A minibinder against a Paenibacillus DUF4367 domain-containing protein

The starting design is a 77-residue, three-helix minibinder that meets its target, a DUF4367 domain-containing protein from Paenibacillus, mainly through two helices. Helix 1 lies across the target's strands, and helix 2 reaches a neighboring loop.

Target sequence: MLKRMFVTVSMLSLLCSNAVYAGSRYPYDSNIRSDISTYEQQTGQHVLTPTWLPPNYEQINTRLAGKRLLAITYAQEHRHDGSIDMQVISGVAEIKDIHLSKIKLENGRTAYFKEERLEGPFDNVPSDSDYVRLYFYDSGLLYTLGMGSKAISTVKMKRIIIKVANSMS

Starting binder: DDDDDEGEWSDEHIEAQLEYVKSALNFVKKSKKMTKKQKKEAARALLIYLYFVKKNAPKKFNKDIEKLKKELKKIAA

Co-folded model of the target and the binder:
């Protein structure tokens, strides 16, 4: 029971970031494309998006928070575990912690990678999922890719988000 | 100072994250399309997200984070 609650809550967190379950089945439905275009207009920068996702992953949600943050969620229709969250953030200083693992992406960009386990959440909302994050900068924008899963190993999740990052154009 | 609780994220990064949580919270509060159950689930998801923000945030953001946490807990109850 506790483990199921952890997984369910963690997956809903990633899938519910903008709190709309009426799914876009497409990367460029009218709402999602409008948010990306608005963000590009506000920042004056092209937003990189993935051209590769794992099988059966779809862009299911976007959220534009003020002028600084665009969030996009990719997930499988019937699987809540392993969703991929992308955030694009403008006006952010470089990452302060120099101890992150450095990864050279295929396009020459330097990315930073971190594994973590979500432990001891607020007020006993526990999670039992491994989580990986990858960061890189492009054209003054900070890109953050995150993926959390109980079923997928961190080694495999790392490989997946590196491939997603390499596909971004 | 050698405070290991300093996050790996800049102040501007944390501010953007908190603005994101505030935006999502306001959407959940005002939504006419979401059921009460859906609002509870969304609030619980935002609490987990806010935990990630707190892990990476300097202590000066603690009051703002606790305020959002209390609002989200009311919806998640």
């Amino acid at each position: 029971m506790l483990k199921r609650m952890f997984v369910t809550v963690s997956m809903l967190s990633l899938l519910c970031s903008n709190a709309v379950y009426a799914g876009s089945r497409y990367p460029y439905d009218s709402n999602i494309r409008s948010d990306i275009s608005t963000y590009e207009q506000q920042t004056g920068q092209h937003v990189l998006t993935p051209t590769w996702l794992p099988p059966n992953y779809e862009q299911i949600n976007t959220r534009l928070a003020g002028k600084r943050l665009l969030a996009i969620t990719y997930a499988q229709e019937h699987r809540h575990d392993g969703s991929i969250d992308m955030q694009v953030i403008s006006g952010v200083a470089e990452i302060k912690d120099i101890h992150l693992s450095k990864i050279k992406l295929e396009n020459g960009r330097t990315a930073y990678f971190k594994e973590e386990r979500l432990e001891g959440p607020f007020d006993n909302v526990p999670s039992d999922s491994d989580y990986v994050r990858l960061y890189f900068y492009d054209s003054g924008l900070l890109y953050t890719l995150g993926m959390g899963s109980k079923a997928i190993s961190t080694v495999k999740m790392k490989r997946i988000i590196i491939k997603v990052a390499n596909s971004m154009s | 100072d050698d405070d290991d609780d300093e996050g790996e994220w800049s102040d501007e990064h944390i501010e953007a994250q908190l603005e994101y949580v505030k935006s999502a919270l306001n959407f959940v509060k005002k939504s006419k399309k979401m059921t009460k159950k859906q609002k509870k689930e969304a609030a619980r998801a935002l609490l987990i997200y806010l935990y990630f923000v707190k892990k990476n945030a300097p202590k000066k953001f603690n009051k703002d984070i606790e305020k959002l946490k209390k609002e989200l807990k009311k919806i998640a109850a």

All structures and effects here are computed predictions, not measurements, and real binding may differ. Each round makes replacements in the best binder so far, called the reference, and these carry forward only where stated.

Round 1 tries H13F+A16W in helix 1. H13 rests on target I89, V92 and L142, while A16 grazes target R68, L69 and I89. Our computational screen predicts that the pair weakens binding. No reliable pose emerges; tryptophan may be too large for the space, but the two effects cannot be separated.

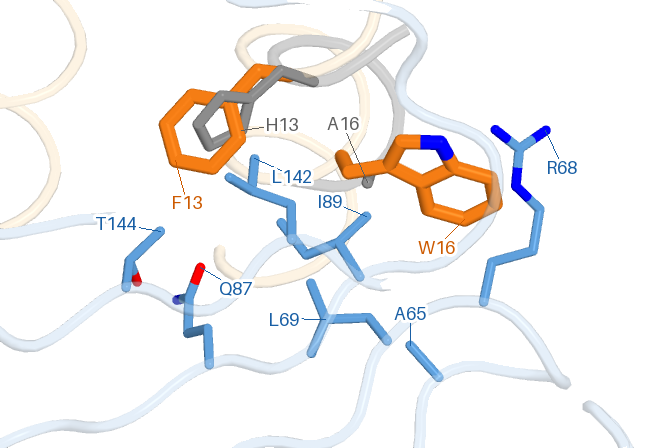
H13F+A16W near target R68, L69, I89 and L142, with old side chains gray, new ones orange and target residues blue. In every panel, a dashed line is a polar contact in that particular model; the text counts only contacts that most of the models share.

Round 2 makes E12P in helix 1, where E12 has a backbone hydrogen bond to target R68. Our model suggests that this enhances recognition, and it becomes the reference. The bond survives a shift in pose that brings binder L46 onto target L15. Proline may help by stiffening the start of the helix.

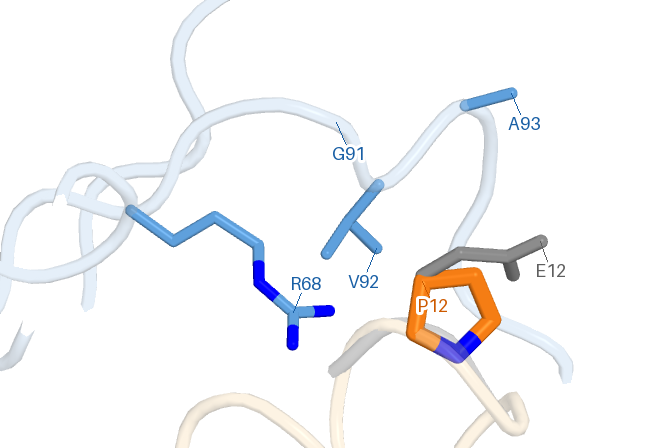
E12P beside target R68, G91 and V92.

Round 3 combines F27Y+A42L+F52K. F27 in helix 1 lies against target R63; in helix 2, A42 brushes target L14 and L15, and F52 covers target E116 and L118. Applied to the reference, these yield a looser predicted binder. Y27 leaves target R63. K52 forms a salt bridge with target E116 but sits near target K114 and R133, whose repulsion may offset it.

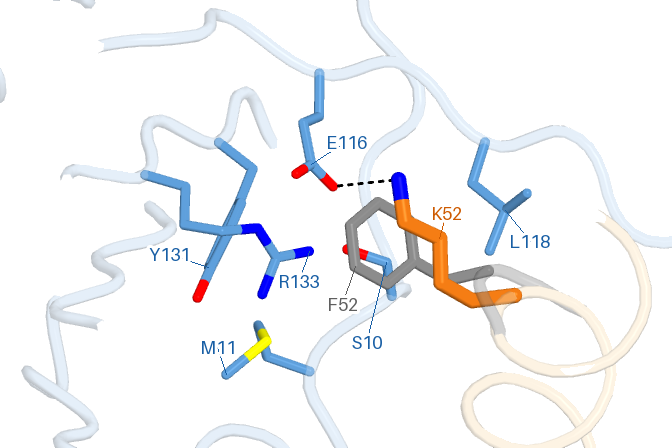
F52K among target E116, L118, Y131 and R133.

Round 4 tries Q17M+E19Q in helix 1. Q17 hydrogen-bonds to target Q87, and E19 skims target A65, G66 and R68. With this pair, computed binding comes out far weaker, without a dependable pose. Methionine cannot reproduce the amide's hydrogen bond, which may contribute.

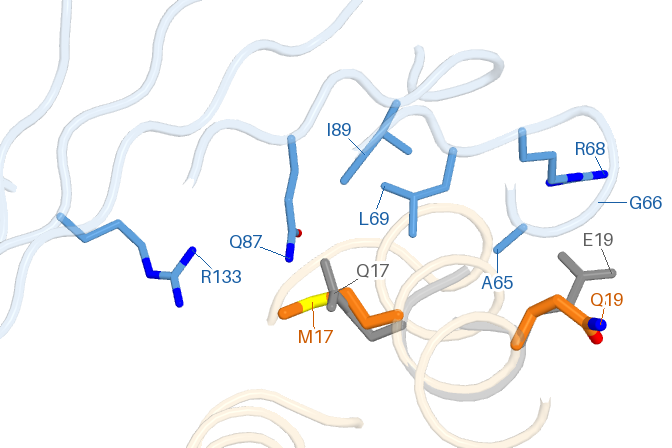
Q17M+E19Q near target A65, G66, R68 and Q87.

Round 5 makes G7K+E19D+S23L. All three old residues make faint contact: loop residue G7 with target D97, E19 around target G66, and S23 in helix 1 with target R63 to A65. Swap these in and the binder ends up much weaker in the prediction. It cannot be placed reliably, so contacts offer no explanation.

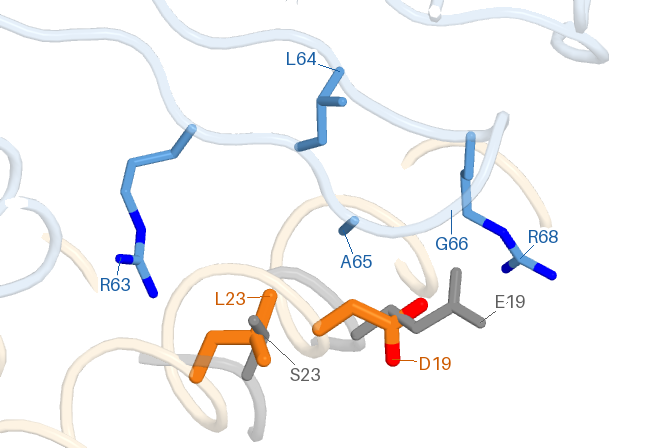
E19D+S23L near target R63, A65 and G66.

Round 6 tests A24D+R44W+I48T. A24 in helix 1 just reaches target R63; in helix 2, R44 grazes target V125 and I48 leans on target T8 and V125. Against the target, the variant is predicted to perform worse. D24 gains a salt bridge to target R63, but W44 finds no lasting partner and T48 makes only light contact. Lost packing along helix 2 may outweigh the bridge.

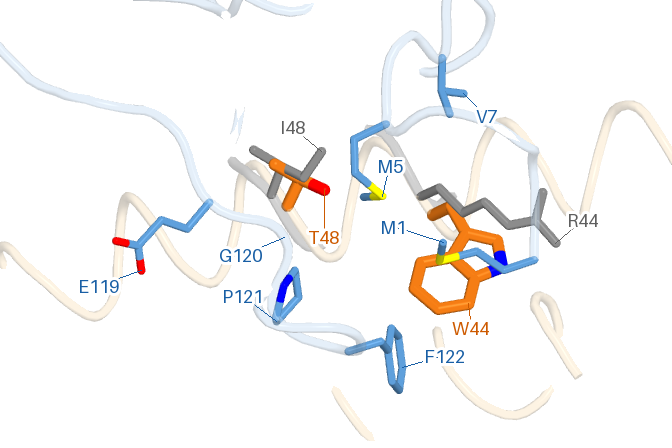
R44W+I48T near target E119, G120, P121 and F122.

Round 7 brings F27L+R44T+L47M+F52G. F27 contacts target R63, R44 skims target V125, L47 meets target F122 and V125, and F52 covers target E116 and L118. Our screen predicts greatly weakened binding. No pose is trustworthy, though glycine plausibly costs both the ring's packing and some stability in helix 2.

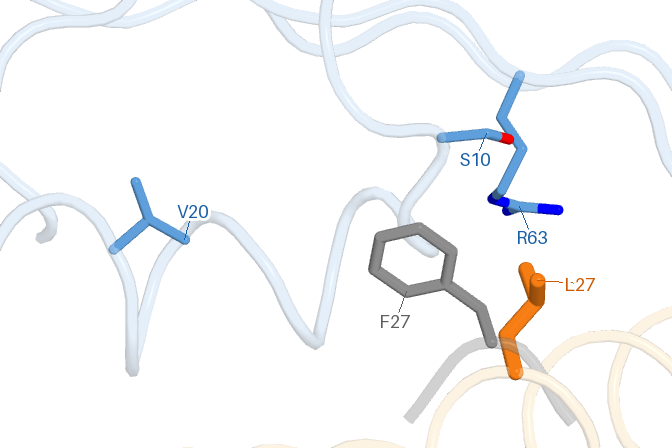
F27L with target S10, V20 and R63.

Round 8 pairs F52D+K73R. F52 sits on target E116 and L118, and K73 in helix 3 brushes target D123 and N124. The model suggests that the pair hinders recognition. D52 bridges to target R133 but lies near the negative target E116, and binder Q17 loses its bond to target Q87. Either charge at position 52 meets a like charge, so a neutral ring probably suits this mixed patch better.

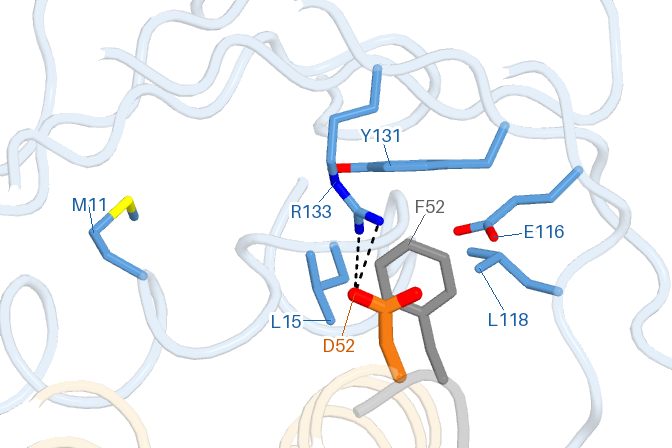
F52D among target E116, L118, Y131 and R133.

Round 9 tries E19D+A24L+A45R. The old contacts are marginal: E19 around target G66, A24 at target R63, and A45 in helix 2 at target M11. Together the replacements yield a tighter predicted binder, the new reference. D19 settles against target A65 and G66, L24 against target R63, and R45 against target L14. Closer packing is the likely gain, though no single replacement can be credited.

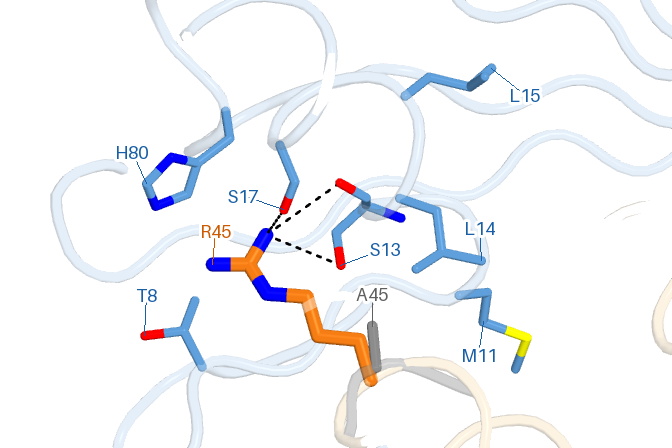
A45R near target M11, L14 and L15.

Round 10 makes Q17A+D19Q+M34I. Q17 bonds to target Q87, D19 rests on target A65 and G66, and loop residue M34 grazes target N18 and Y21. With these, modelled binding comes out far weaker, and the placement is uncertain. As in round 4, Q17 is lost while glutamine enters position 19, so either could be responsible.

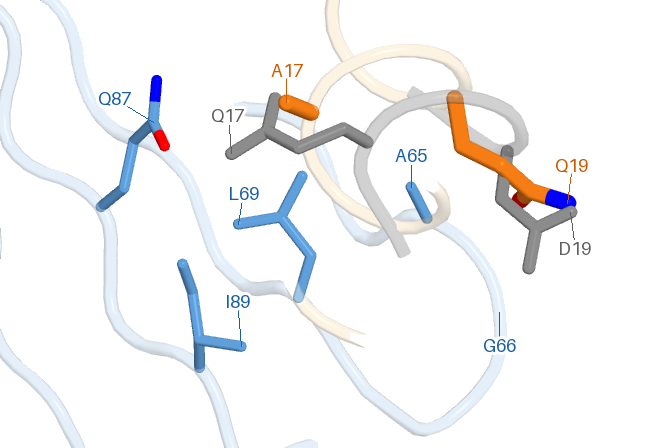
Q17A+D19Q near target A65, G66 and Q87.

Round 11 tests A16G+E41Q+R45N+L47A. A16 sits against target R68 and L69, R45 against target L14, and L47 against target F122; E41 in helix 2 has no regular partner. Swap them in and the binder is expected to end up much weaker. There is no convincing pose, but shortening side chains that pack on both helices may remove too much contact.

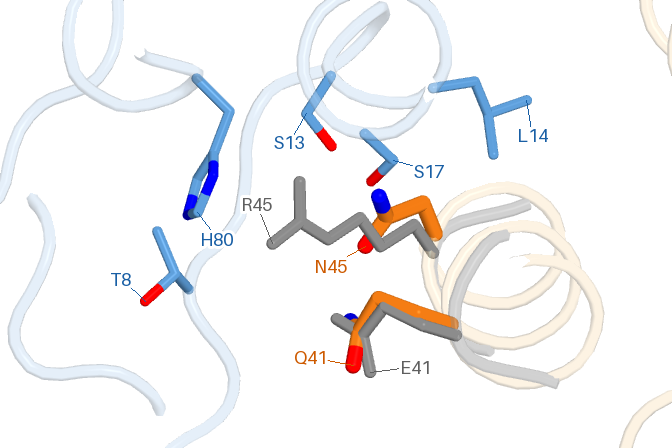
E41Q+R45N laid onto the reference pose, near target S13, L14 and S17.

Round 12 alters helix 1 with P12E+D19L+Y20M+S23E. P12 touches target R68, D19 meets target A65 and G66, Y20 spans target L12, R63, A65, L69 and A71, and S23 hydrogen-bonds to target R63. The variant performs far worse in the prediction. E23 forms a salt bridge with target R63, but M20 keeps only target A65. Losing the ring's broad footprint probably matters.

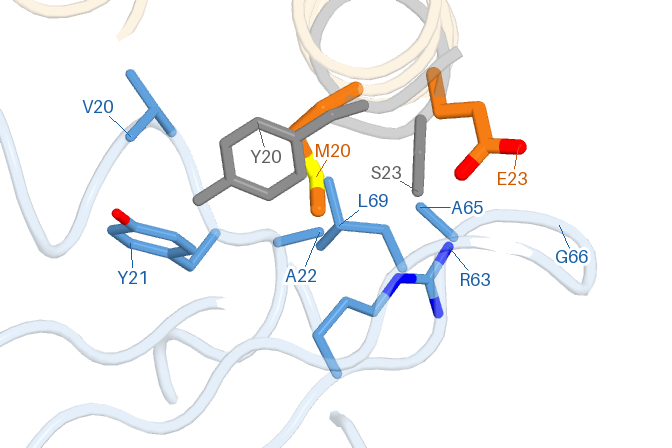
Y20M+S23E near target R63, A65 and L69.

Round 13 makes L46I+Y51N in helix 2. L46 has no persistent target contact, and Y51 lies on target P121. Our screen predicts strengthened binding, and the pair joins the reference. I46 stays off the interface, while N51 hydrogen-bonds to the backbone of target G120, and binder R44, L47 and I48 close onto target P121. The smaller side chain at 51 may let this loop sit closer.

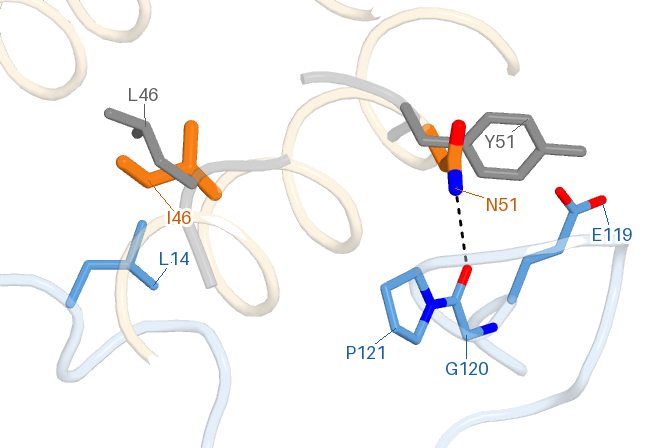
L46I+Y51N with target L14, E119, G120 and P121.

Round 14 tries D19W+T35W. D19 now only skims target A65 and G66, and loop residue T35 has no stable contact. The model suggests that the pair severely hinders recognition. No clear pose results, so crowding by tryptophan at position 19 is only a guess.

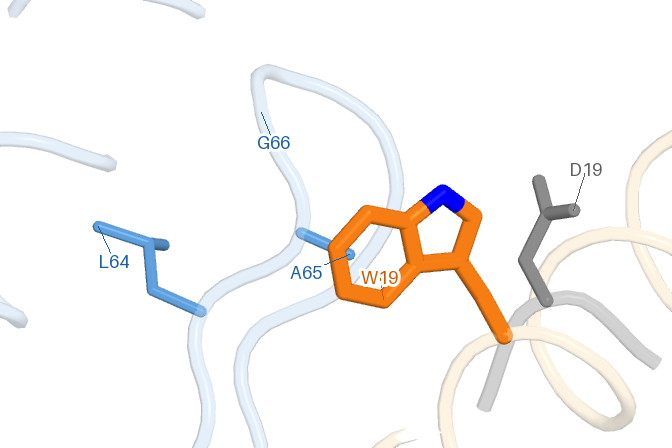
D19W beside target L64, A65 and G66.

Round 15 tests R44K+K73E. R44 lies along target P121 and F122, and K73 grazes target F122. The pair yields a binder predicted to be about equivalent to the reference, which stays. K44 keeps the same partners and E73 has none, suggesting that either long basic side chain serves at 44.

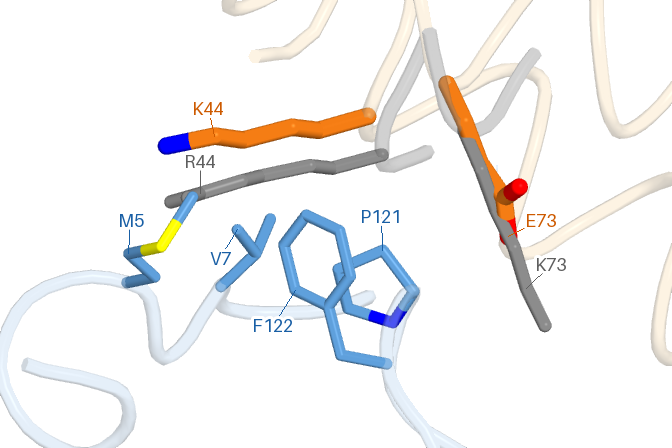
R44K+K73E with target P121 and F122.

Round 16 pairs W9L+F27Y. Loop residue W9 lightly touches target I95 and Y135, and F27 rests on target R63. With these, computed binding comes out weaker. L9 packs against target Y135, but Y27 loosens from target R63 and binder Q17 loses its bond to target Q87. As in round 3, tyrosine seems to fit position 27 less well, though neither round isolates it.

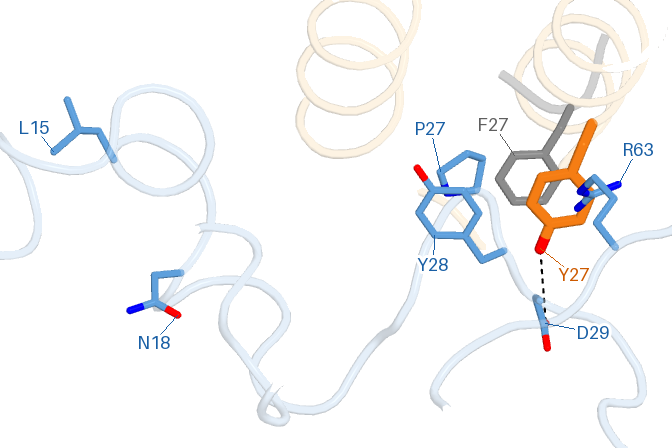
F27Y near target L15, N18 and R63.

Round 17 combines H13F+K29Q+R44K+I48V. H13 touches target V92, K29 in helix 1 has no steady partner, R44 meets target P121 and F122, and I48 contacts target M11, L118, G120 and P121. Swap these in and the binder ends up stronger in the model, so all are kept. F13 nestles among target I89, V92, I95 and L142, K44 and V48 retain the loop contacts, and binder W9 and S10 gain hydrogen bonds to target D97 and the target E94 backbone, respectively. Phenylalanine plausibly suits the nonpolar pocket, which points to A16W as the problem in round 1, although the background differs.

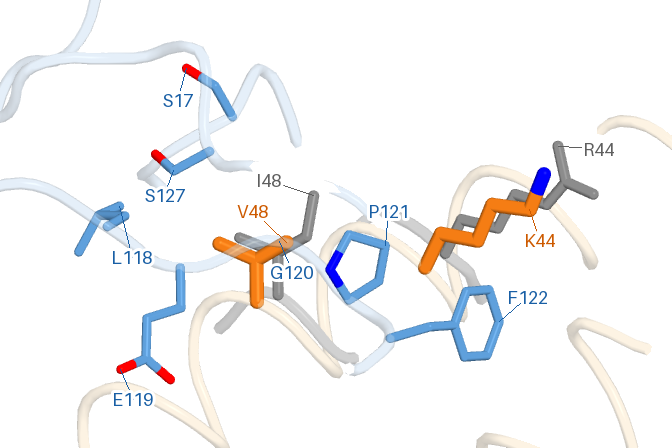
R44K+I48V near target L118, G120, P121 and F122.

This variant is the overall best, predicted to bind far better than the start. It carries E12P+H13F+E19D+A24L+K29Q+R44K+A45R+L46I+I48V+Y51N.

Final binder: DDDDDEGEWSDPFIEAQLDYVKSLLNFVQKSKKMTKKQKKEAAKRILVYLNFVKKNAPKKFNKDIEKLKKELKKIAA

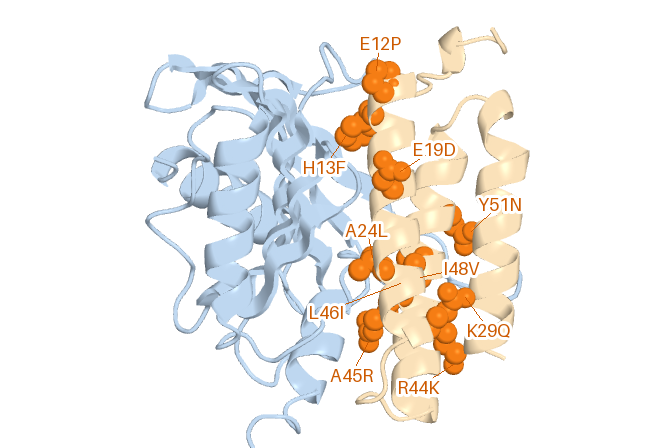
The final complex, with the target pale blue, the binder pale orange and side chains that differ from the start as orange spheres.

On binder helix 1, the predictions favor proline at 12, phenylalanine at 13 for the nonpolar pocket, glutamine at 17 for target Q87, and tyrosine at 20 across the strands. They also favor compact residues at 16 and 19, with S23, L24 and F27 surrounding target R63. On helix 2, they favor a long basic residue at 44 and aliphatic ones at 47 and 48 around target P121, a small hydrogen-bonding residue at 51, and a neutral ring at 52. Most of this evidence comes from combined replacements, but it argues against charge at 52, tryptophan at 16 or 19, and giving up the amide at 17 or the ring at 20.